User: A tryptophan on one of the target's helices is the most distinctive residue of this site. What is the target, and what binder do we start from?

Advisor: The target is a bacterial AraC effector-binding domain-containing protein, and the binder is a 71-residue minibinder. All structures and outcomes here are model predictions, so experiments might show something different.

Target: MKNIEPFKIIEIATETTNDSGKAAQDLGKLWEKFFTENIIGKIPNKKSDEIYSIYTDYESNYKGKYTCVIGLKVDSLTDIPEDLVGREFKGGEYLKFIAKGEMPKAVQDTWQEIWAKDETLNRSYTADFEVYDEKSQLGENSEVEIFIAVS

Starting binder: DDDEEEDEWDEGHGYSDSVIRGPLKFYIRWLAEDADPDIRAELEELLVKLDEGYPLKDILREFKEVFKKMQ

This is the structural model for those sequences.
């Protein structure tokens, strides 16, 4: 159990659902935009270079609609570029999972574990997130932290 | 296009470079699963280059060209 302090993100986002491959398409387009439009370079007041992938605005649980957010932590939301969005996340109590191994399989397997345990984890469905840093591209030794909001 | 590397990256520096490779590999692999054979081959070549540590700027440039073909 981890307590996460409130934090600010400047980001791009899309609404999606896990149904019938829609998430794979919508998230793929969002990541393509993130890579090819230099979203990192547009974000002011960065706190770090870690990339956050955040799942929030859940209509129900992981089987319903939700918003995927990709962005970086920032110190301030006063200077938001016109085509980007600023959000504040309240934090709270989280379970931390560490996806270890070759990517992307390690992250995919970890989400399968989380979904298999959904009914027992007491997920609050406020905001869940993945944190990408330089450890995410170390081949078999790669690590990505995944934080699941709980009550 | 080639000059962009020197503007933002002095020595392969970036935490941005390192942190992008993981999600990029995931996305390219996902696209390859549904791609036509010629496009799949190009995407798989990019995955090999990612694994071999080729410069990210070159990979992204090549990826943009493949993505244009997919529309």
């Amino acid at each position: 159990m981890k307590n996460i302090e409130p934090f600010k993100i400047i980001e791009i986002a899309t609404e999606t659902t896990n149904d019938s491959g829609k998430a794979a398409q919508d998230l793929g387009k969002l990541w393509e935009k993130f890579f090819t439009e230099n979203i990192i370079g547009k974000i002011p007041n960065k706190k770090s270079d870690e990339i956050y992938s955040i799942y929030t605005d859940y209509e129900s649980n992981y089987k319903g609609k939700y918003t995927c957010v990709i962005g970086l932590k920032v110190d301030s939301l006063t200077d938001i570029p016109e085509d980007l969005v600023g959000r504040e996340f309240k934090g709270g109590e989280y379970l931390k999972f560490i996806a270890k191994g070759e990517m992307p399989k390690a992250v995919q397997d970890t989400w399968q574990e989380i979904w298999a345990k959904d009914e027992t984890l007491n997920r609050s469905y406020t905001a869940d997130f993945e944190v990408y840093d330089e450890k995410s591209q170390l081949g078999e030794n790669s690590e990505v932290e995944i934080f699941i909001a709980v009550s | 296009d080639d000059d962009e590397e020197e503007d933002e990256w002095d020595e392969g520096h970036g935490y941005s470079d390192s942190v992008i490779r993981g999600p990029l590999k995931f996305y390219i692999r996902w696209l390859a699963e549904d791609a036509d054979p010629d496009i799949r081959a190009e995407l798989e070549e990019l995955l090999v280059k990612l694994d071999e540590g080729y410069p990210l700027k070159d990979i992204l440039r090549e990826f943009k060209e493949v993505f244009k073909k997919m529309q």

User: Each variant builds on the best design so far, the parent. The starting binder has no reliable pose, so Y27, in its first helix, has no known partner. Before I order Y27V, is it predicted to hurt binding?

Advisor: No, it is predicted to help greatly, and this variant becomes the parent. The binder now docks convincingly, with V27 against target W31 and F35. A compact nonpolar side chain probably fits beside those rings where tyrosine is too bulky.

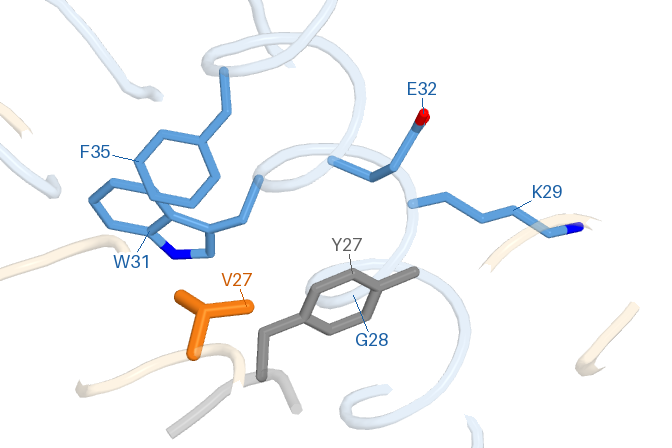
Y27V near target W31 and F35, with the old side chain gray, the new one orange and target residues blue. Throughout, dashed lines are the polar contacts of just the one model drawn; the text follows the consensus of the predictions, so the two can differ.

User: Binder L24, in the same helix, rests on target F35. What would you expect from L24E?

Advisor: Probably much weaker binding, so the parent stays. The complex loses its defined pose, likely because burying a charge against an aromatic ring is costly.

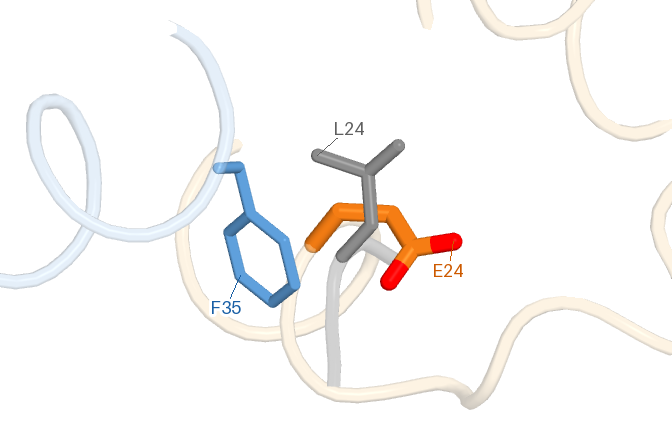
L24E beside target F35.

User: Binder V19, also in the first helix, touches target D49 and I51. Should I worry about V19I?

Advisor: No, it should enhance binding, and it is carried forward. I19 keeps those partners and reaches target D133, while binder R29 gains packing against target E102. The extra carbon plausibly fills spare room.

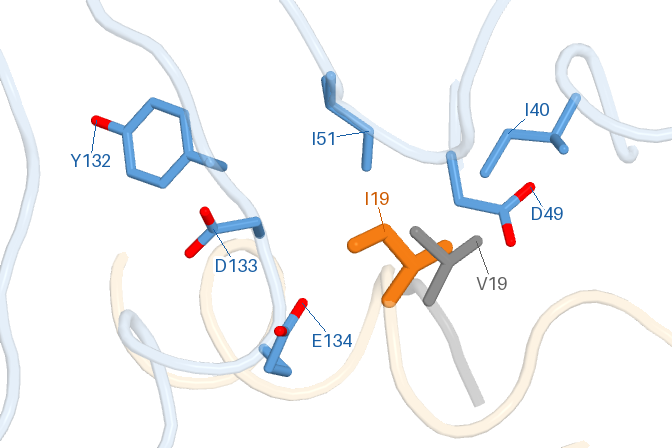
V19I with target D49, I51 and D133.

User: Binder S16, in the first helix, has no steady partner, and F63, in the third, lies on target E32. Say whether S16W with F63N raises predicted binding.

Advisor: It doesn't; it lowers it sharply, and the parent stands. W16 reaches target I40, D49 and L72, but N63 loses touch with the target. The pose shifts, parting binder P23 from target F35. Either the added bulk or the lost ring could be responsible.

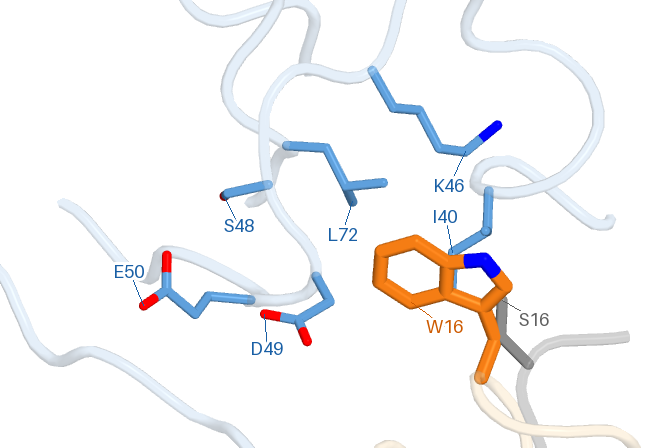
S16W near target I40, D49 and L72.

User: Binder L24 sits on target F35, and K64, in the third helix, on target T36. What do L24Y and K64E do together?

Advisor: They weaken predicted binding severely and are dropped. No dependable pose remains. Tyrosine may crowd the leucine's space, or the charge reversal may be unwelcome near acidic target E32; this pair cannot distinguish the two.

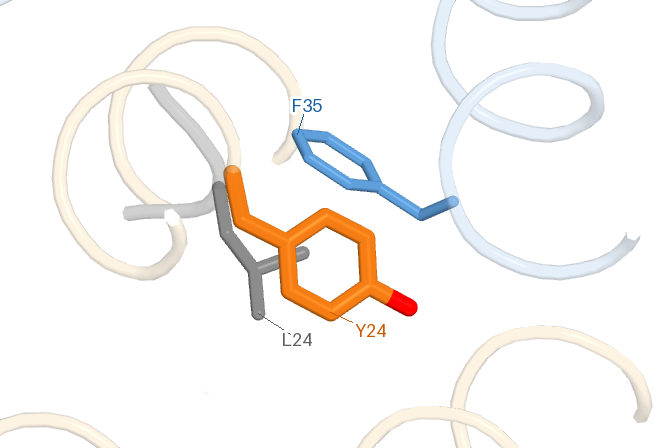
L24Y beside target F35.

User: In the first helix, binder R29 forms a salt bridge with target E102, hydrogen-bonds to the M103 backbone and packs against E102 and P104. In the third, binder F67 covers target G28, K29 and E32. Does R29K with F67L strengthen or weaken the modelled complex?

Advisor: It weakens it greatly, so neither is kept. Binder K29 preserves the salt bridge and hydrogen bond, though it packs only on P104. L67 retains just E32, and binder V27 leaves target F35. I suspect the lost ring, since glycine leaves a flat patch that suits an aromatic face, but lysine may contribute.

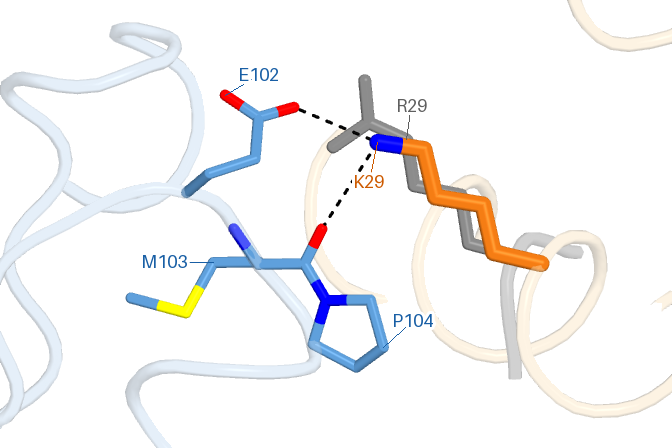
R29K with target E102, M103 and P104.

User: In the first helix, binder P23 touches target W31, F35 and Y132, while binder F26 touches target M103, P104, V107 and Y132. Before I order P23V with F26M, do they hurt predicted binding?

Advisor: No, they actually help, giving a new parent. V23 adds target I51, M26 keeps all its predecessor's partners except V107, and binder W30 meets target G28. Valine restores a backbone hydrogen-bond donor to the helix, and flexible methionine may settle more easily, but neither can be credited alone.

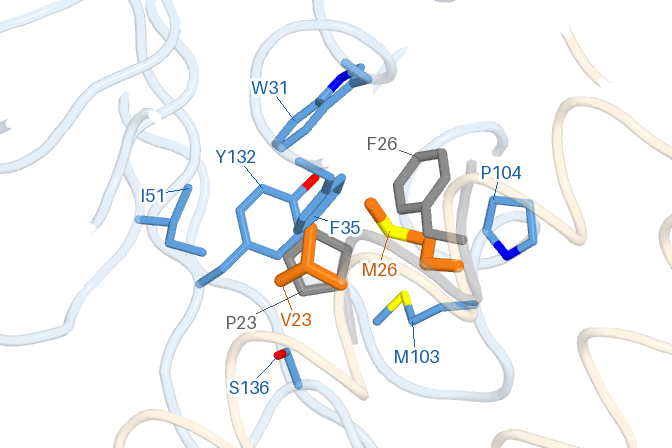
P23V and F26M among target W31, F35, I51, M103, P104 and Y132.

User: Binder W9 is in a loop, with no lasting target contact. What would you expect W9T to do?

Advisor: Probably nothing to binding, so the parent stays. T9 finds no partner either, suggesting that this position lies outside the interface.

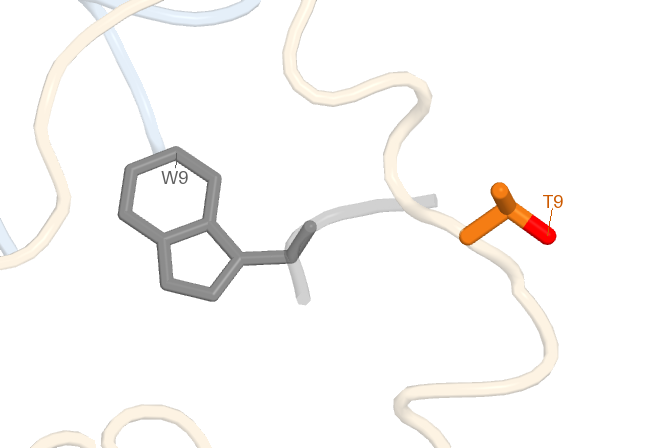
W9T, with the old binder laid onto the new pose and no target residue close enough to draw.

User: Binder G22, in the first helix, grazes target Q137, and binder F63 now rests on target E32 and T36. I'm worried about G22P with F63L. Should I be?

Advisor: Yes, binding is predicted to worsen, and both are dropped. P22 packs against Q137, but L63 keeps only T36. Leucine may cover too little of the target helix, or proline may strain the binder's own.

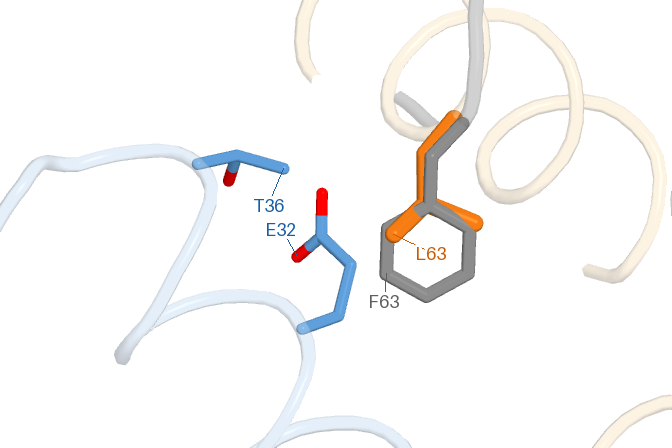
F63L with target E32 and T36.

User: Binder F67 lies across target G28, K29 and E32. Say whether F67Y raises binding.

Advisor: It doesn't; predicted binding is flat, and the parent keeps phenylalanine. Y67 holds the same partners and adds a hydrogen bond to the backbone of target K29. The ring probably does the work, with the new bond merely replacing one to water.

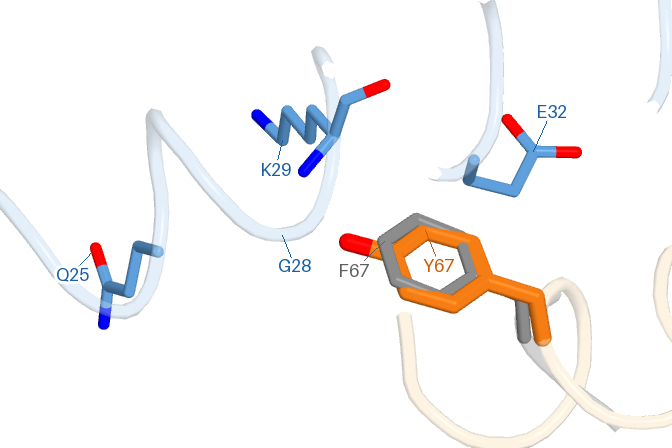
F67Y with target G28, K29 and E32.

User: Binder W9 touches nothing steadily, and Y15, in the first helix, leans on target D49. What does W9H with Y15L do?

Advisor: Nothing notable; modelled binding holds steady and the parent is unchanged. H9 stays unengaged, while L15 touches target I40, K46, D49, I51 and L72. The contacts don't explain why that wider reach brings no gain.

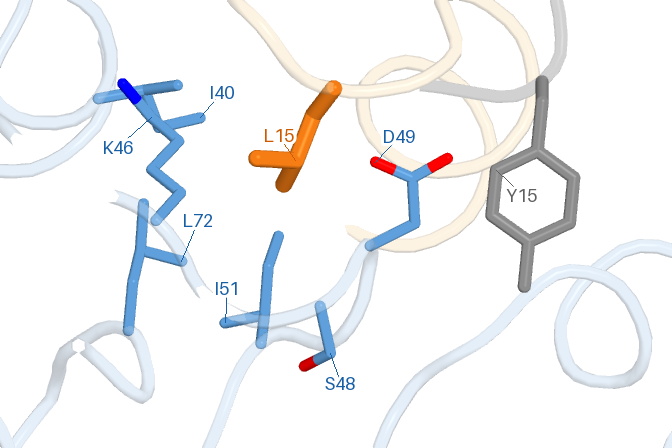
Y15L near target I40, K46, D49, I51 and L72, with the old binder laid onto the new pose.

User: Binder F63 packs against target E32 and T36. Does F63H alone strengthen or weaken the complex?

Advisor: It weakens it greatly in the prediction, and is discarded. H63 hydrogen-bonds to E32 but loses the packing. This site seems to need a broad nonpolar face, which also fits the losses in the variants carrying asparagine or leucine here.

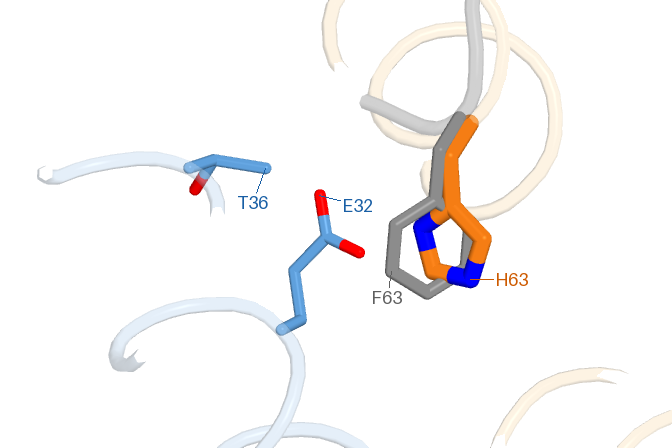
F63H with target E32 and T36.

User: Binder E33, in the first helix, hydrogen-bonds to target Q108, and binder F67 covers target G28, K29 and E32. Before I order E33Q with F67Q, do they hurt?

Advisor: Yes, predicted binding suffers badly, so the parent stays. Q33 keeps its bond. Q67 touches G28 and E32 and hydrogen-bonds to the G28 backbone, but loses K29. Binder V23 also leaves target I51, and binder K64 leaves target T36. The missing ring is again the likelier cause, though both substitutions are in play.

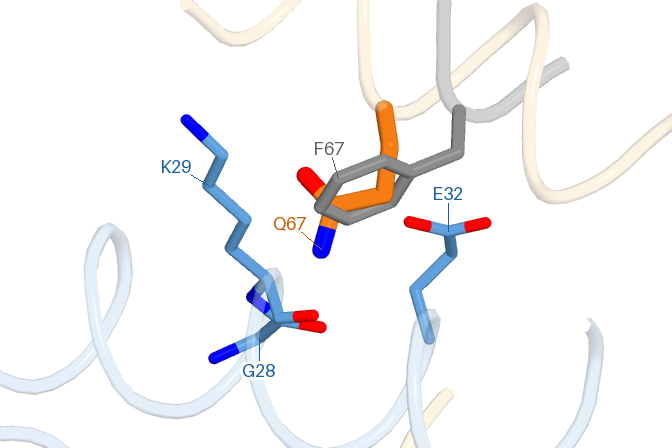
F67Q with target G28, K29 and E32.

User: Binder M26 touches target M103, P104 and Y132, and binder E33 bonds to target Q108. What would you expect from M26V with E33Q?

Advisor: Probably no change in binding, and neither is adopted. V26 gives up Y132 but keeps M103 and P104, while Q33 still bonds to Q108. A smaller nonpolar residue seems sufficient at 26.

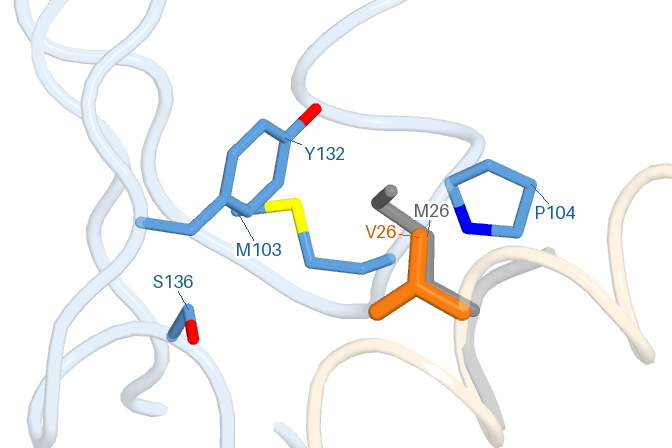
M26V near target M103, P104 and Y132.

User: Should I worry about E33L, given binder E33's hydrogen bond to target Q108?

Advisor: No, it seems to leave predicted binding alone, and the parent stands. L33 only brushes target P104 and Q108. The lost bond is probably worth little, perhaps because water competes for it.

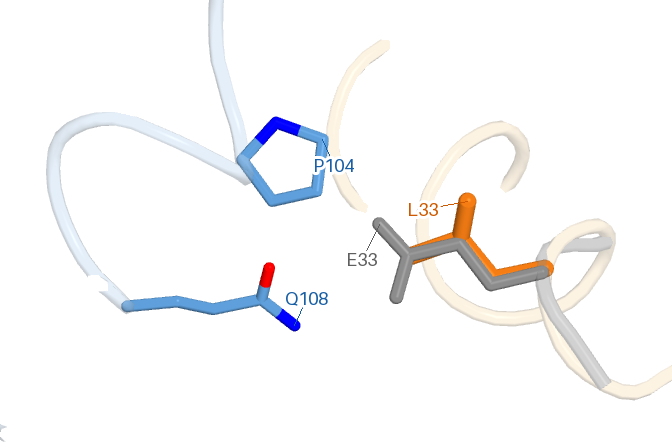
E33L near target P104 and Q108.

User: Binder Y15 rests on target D49. Say whether Y15T raises binding.

Advisor: It doesn't; computed binding is level, so tyrosine stays. T15 instead touches and hydrogen-bonds to target E134. With tyrosine, leucine and threonine faring alike, this looks like a tolerant edge position.

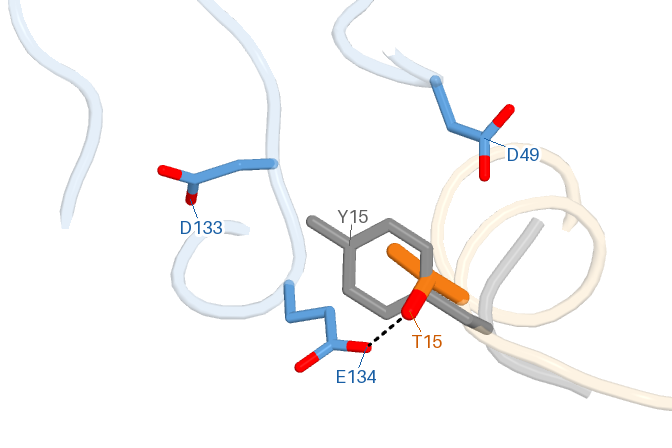
Y15T near target D49, D133 and E134.

User: What does E33Q do on its own, where binder E33 bonds to target Q108?

Advisor: Nothing notable; predicted binding holds, as does the parent. Q33 keeps the bond, so the charge appears dispensable. That points to F67Q as the source of the large loss when the two are combined.

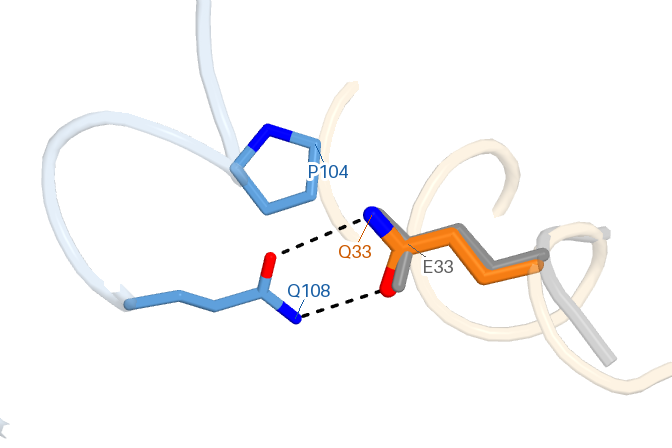
E33Q with target P104 and Q108.

User: In the current parent, binder S16 touches target D49. Does S16N strengthen or weaken the complex?

Advisor: Neither, by prediction, so serine stays. N16 also touches D49, and one small polar residue probably serves as well as the other beside this charged loop.

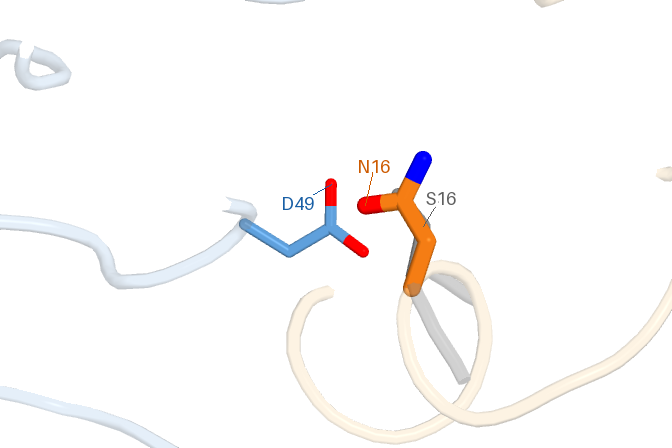
S16N beside target D49.

User: Which design is best overall?

Advisor: The parent carrying Y27V, V19I, P23V and F26M. It has a confidently modelled interface and is predicted to bind far better than the start.

Final binder: DDDEEEDEWDEGHGYSDSIIRGVLKMVIRWLAEDADPDIRAELEELLVKLDEGYPLKDILREFKEVFKKMQ

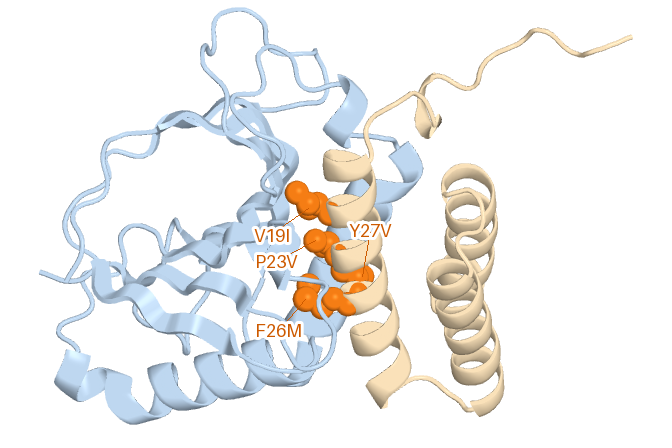
The whole final complex, with the target pale blue, the binder pale orange and side chains that differ from the start as orange spheres.

User: So what does this target want from a binder?

Advisor: The predictions favor a nonpolar first-helix face against target W31, F35 and I51: isoleucine at binder position 19, leucine at 24 and compact valine at 27, with valine at 23 as part of a successful pair. Methionine or valine suits 26, beside target M103 and P104. Binder I20, W30 and L60 add packing but are untested, and R29 supplies a salt bridge to target E102.

On the third helix, they favor aromatic faces along the target helix from G28 to T36: phenylalanine at binder 63, and phenylalanine or tyrosine at 67. Binder positions 9, 15 and 33 are tolerant, and 16 accepts serine or asparagine.

The predictions argue against tyrosine at 27, glutamate at 24, and trading the rings at 63 or 67 for smaller polar side chains, even ones that gain a hydrogen bond. Tryptophan at 16, proline at 22, tyrosine at 24, lysine at 29, glutamate at 64 and leucine at 63 or 67 call for caution, though each appears only in a losing pair.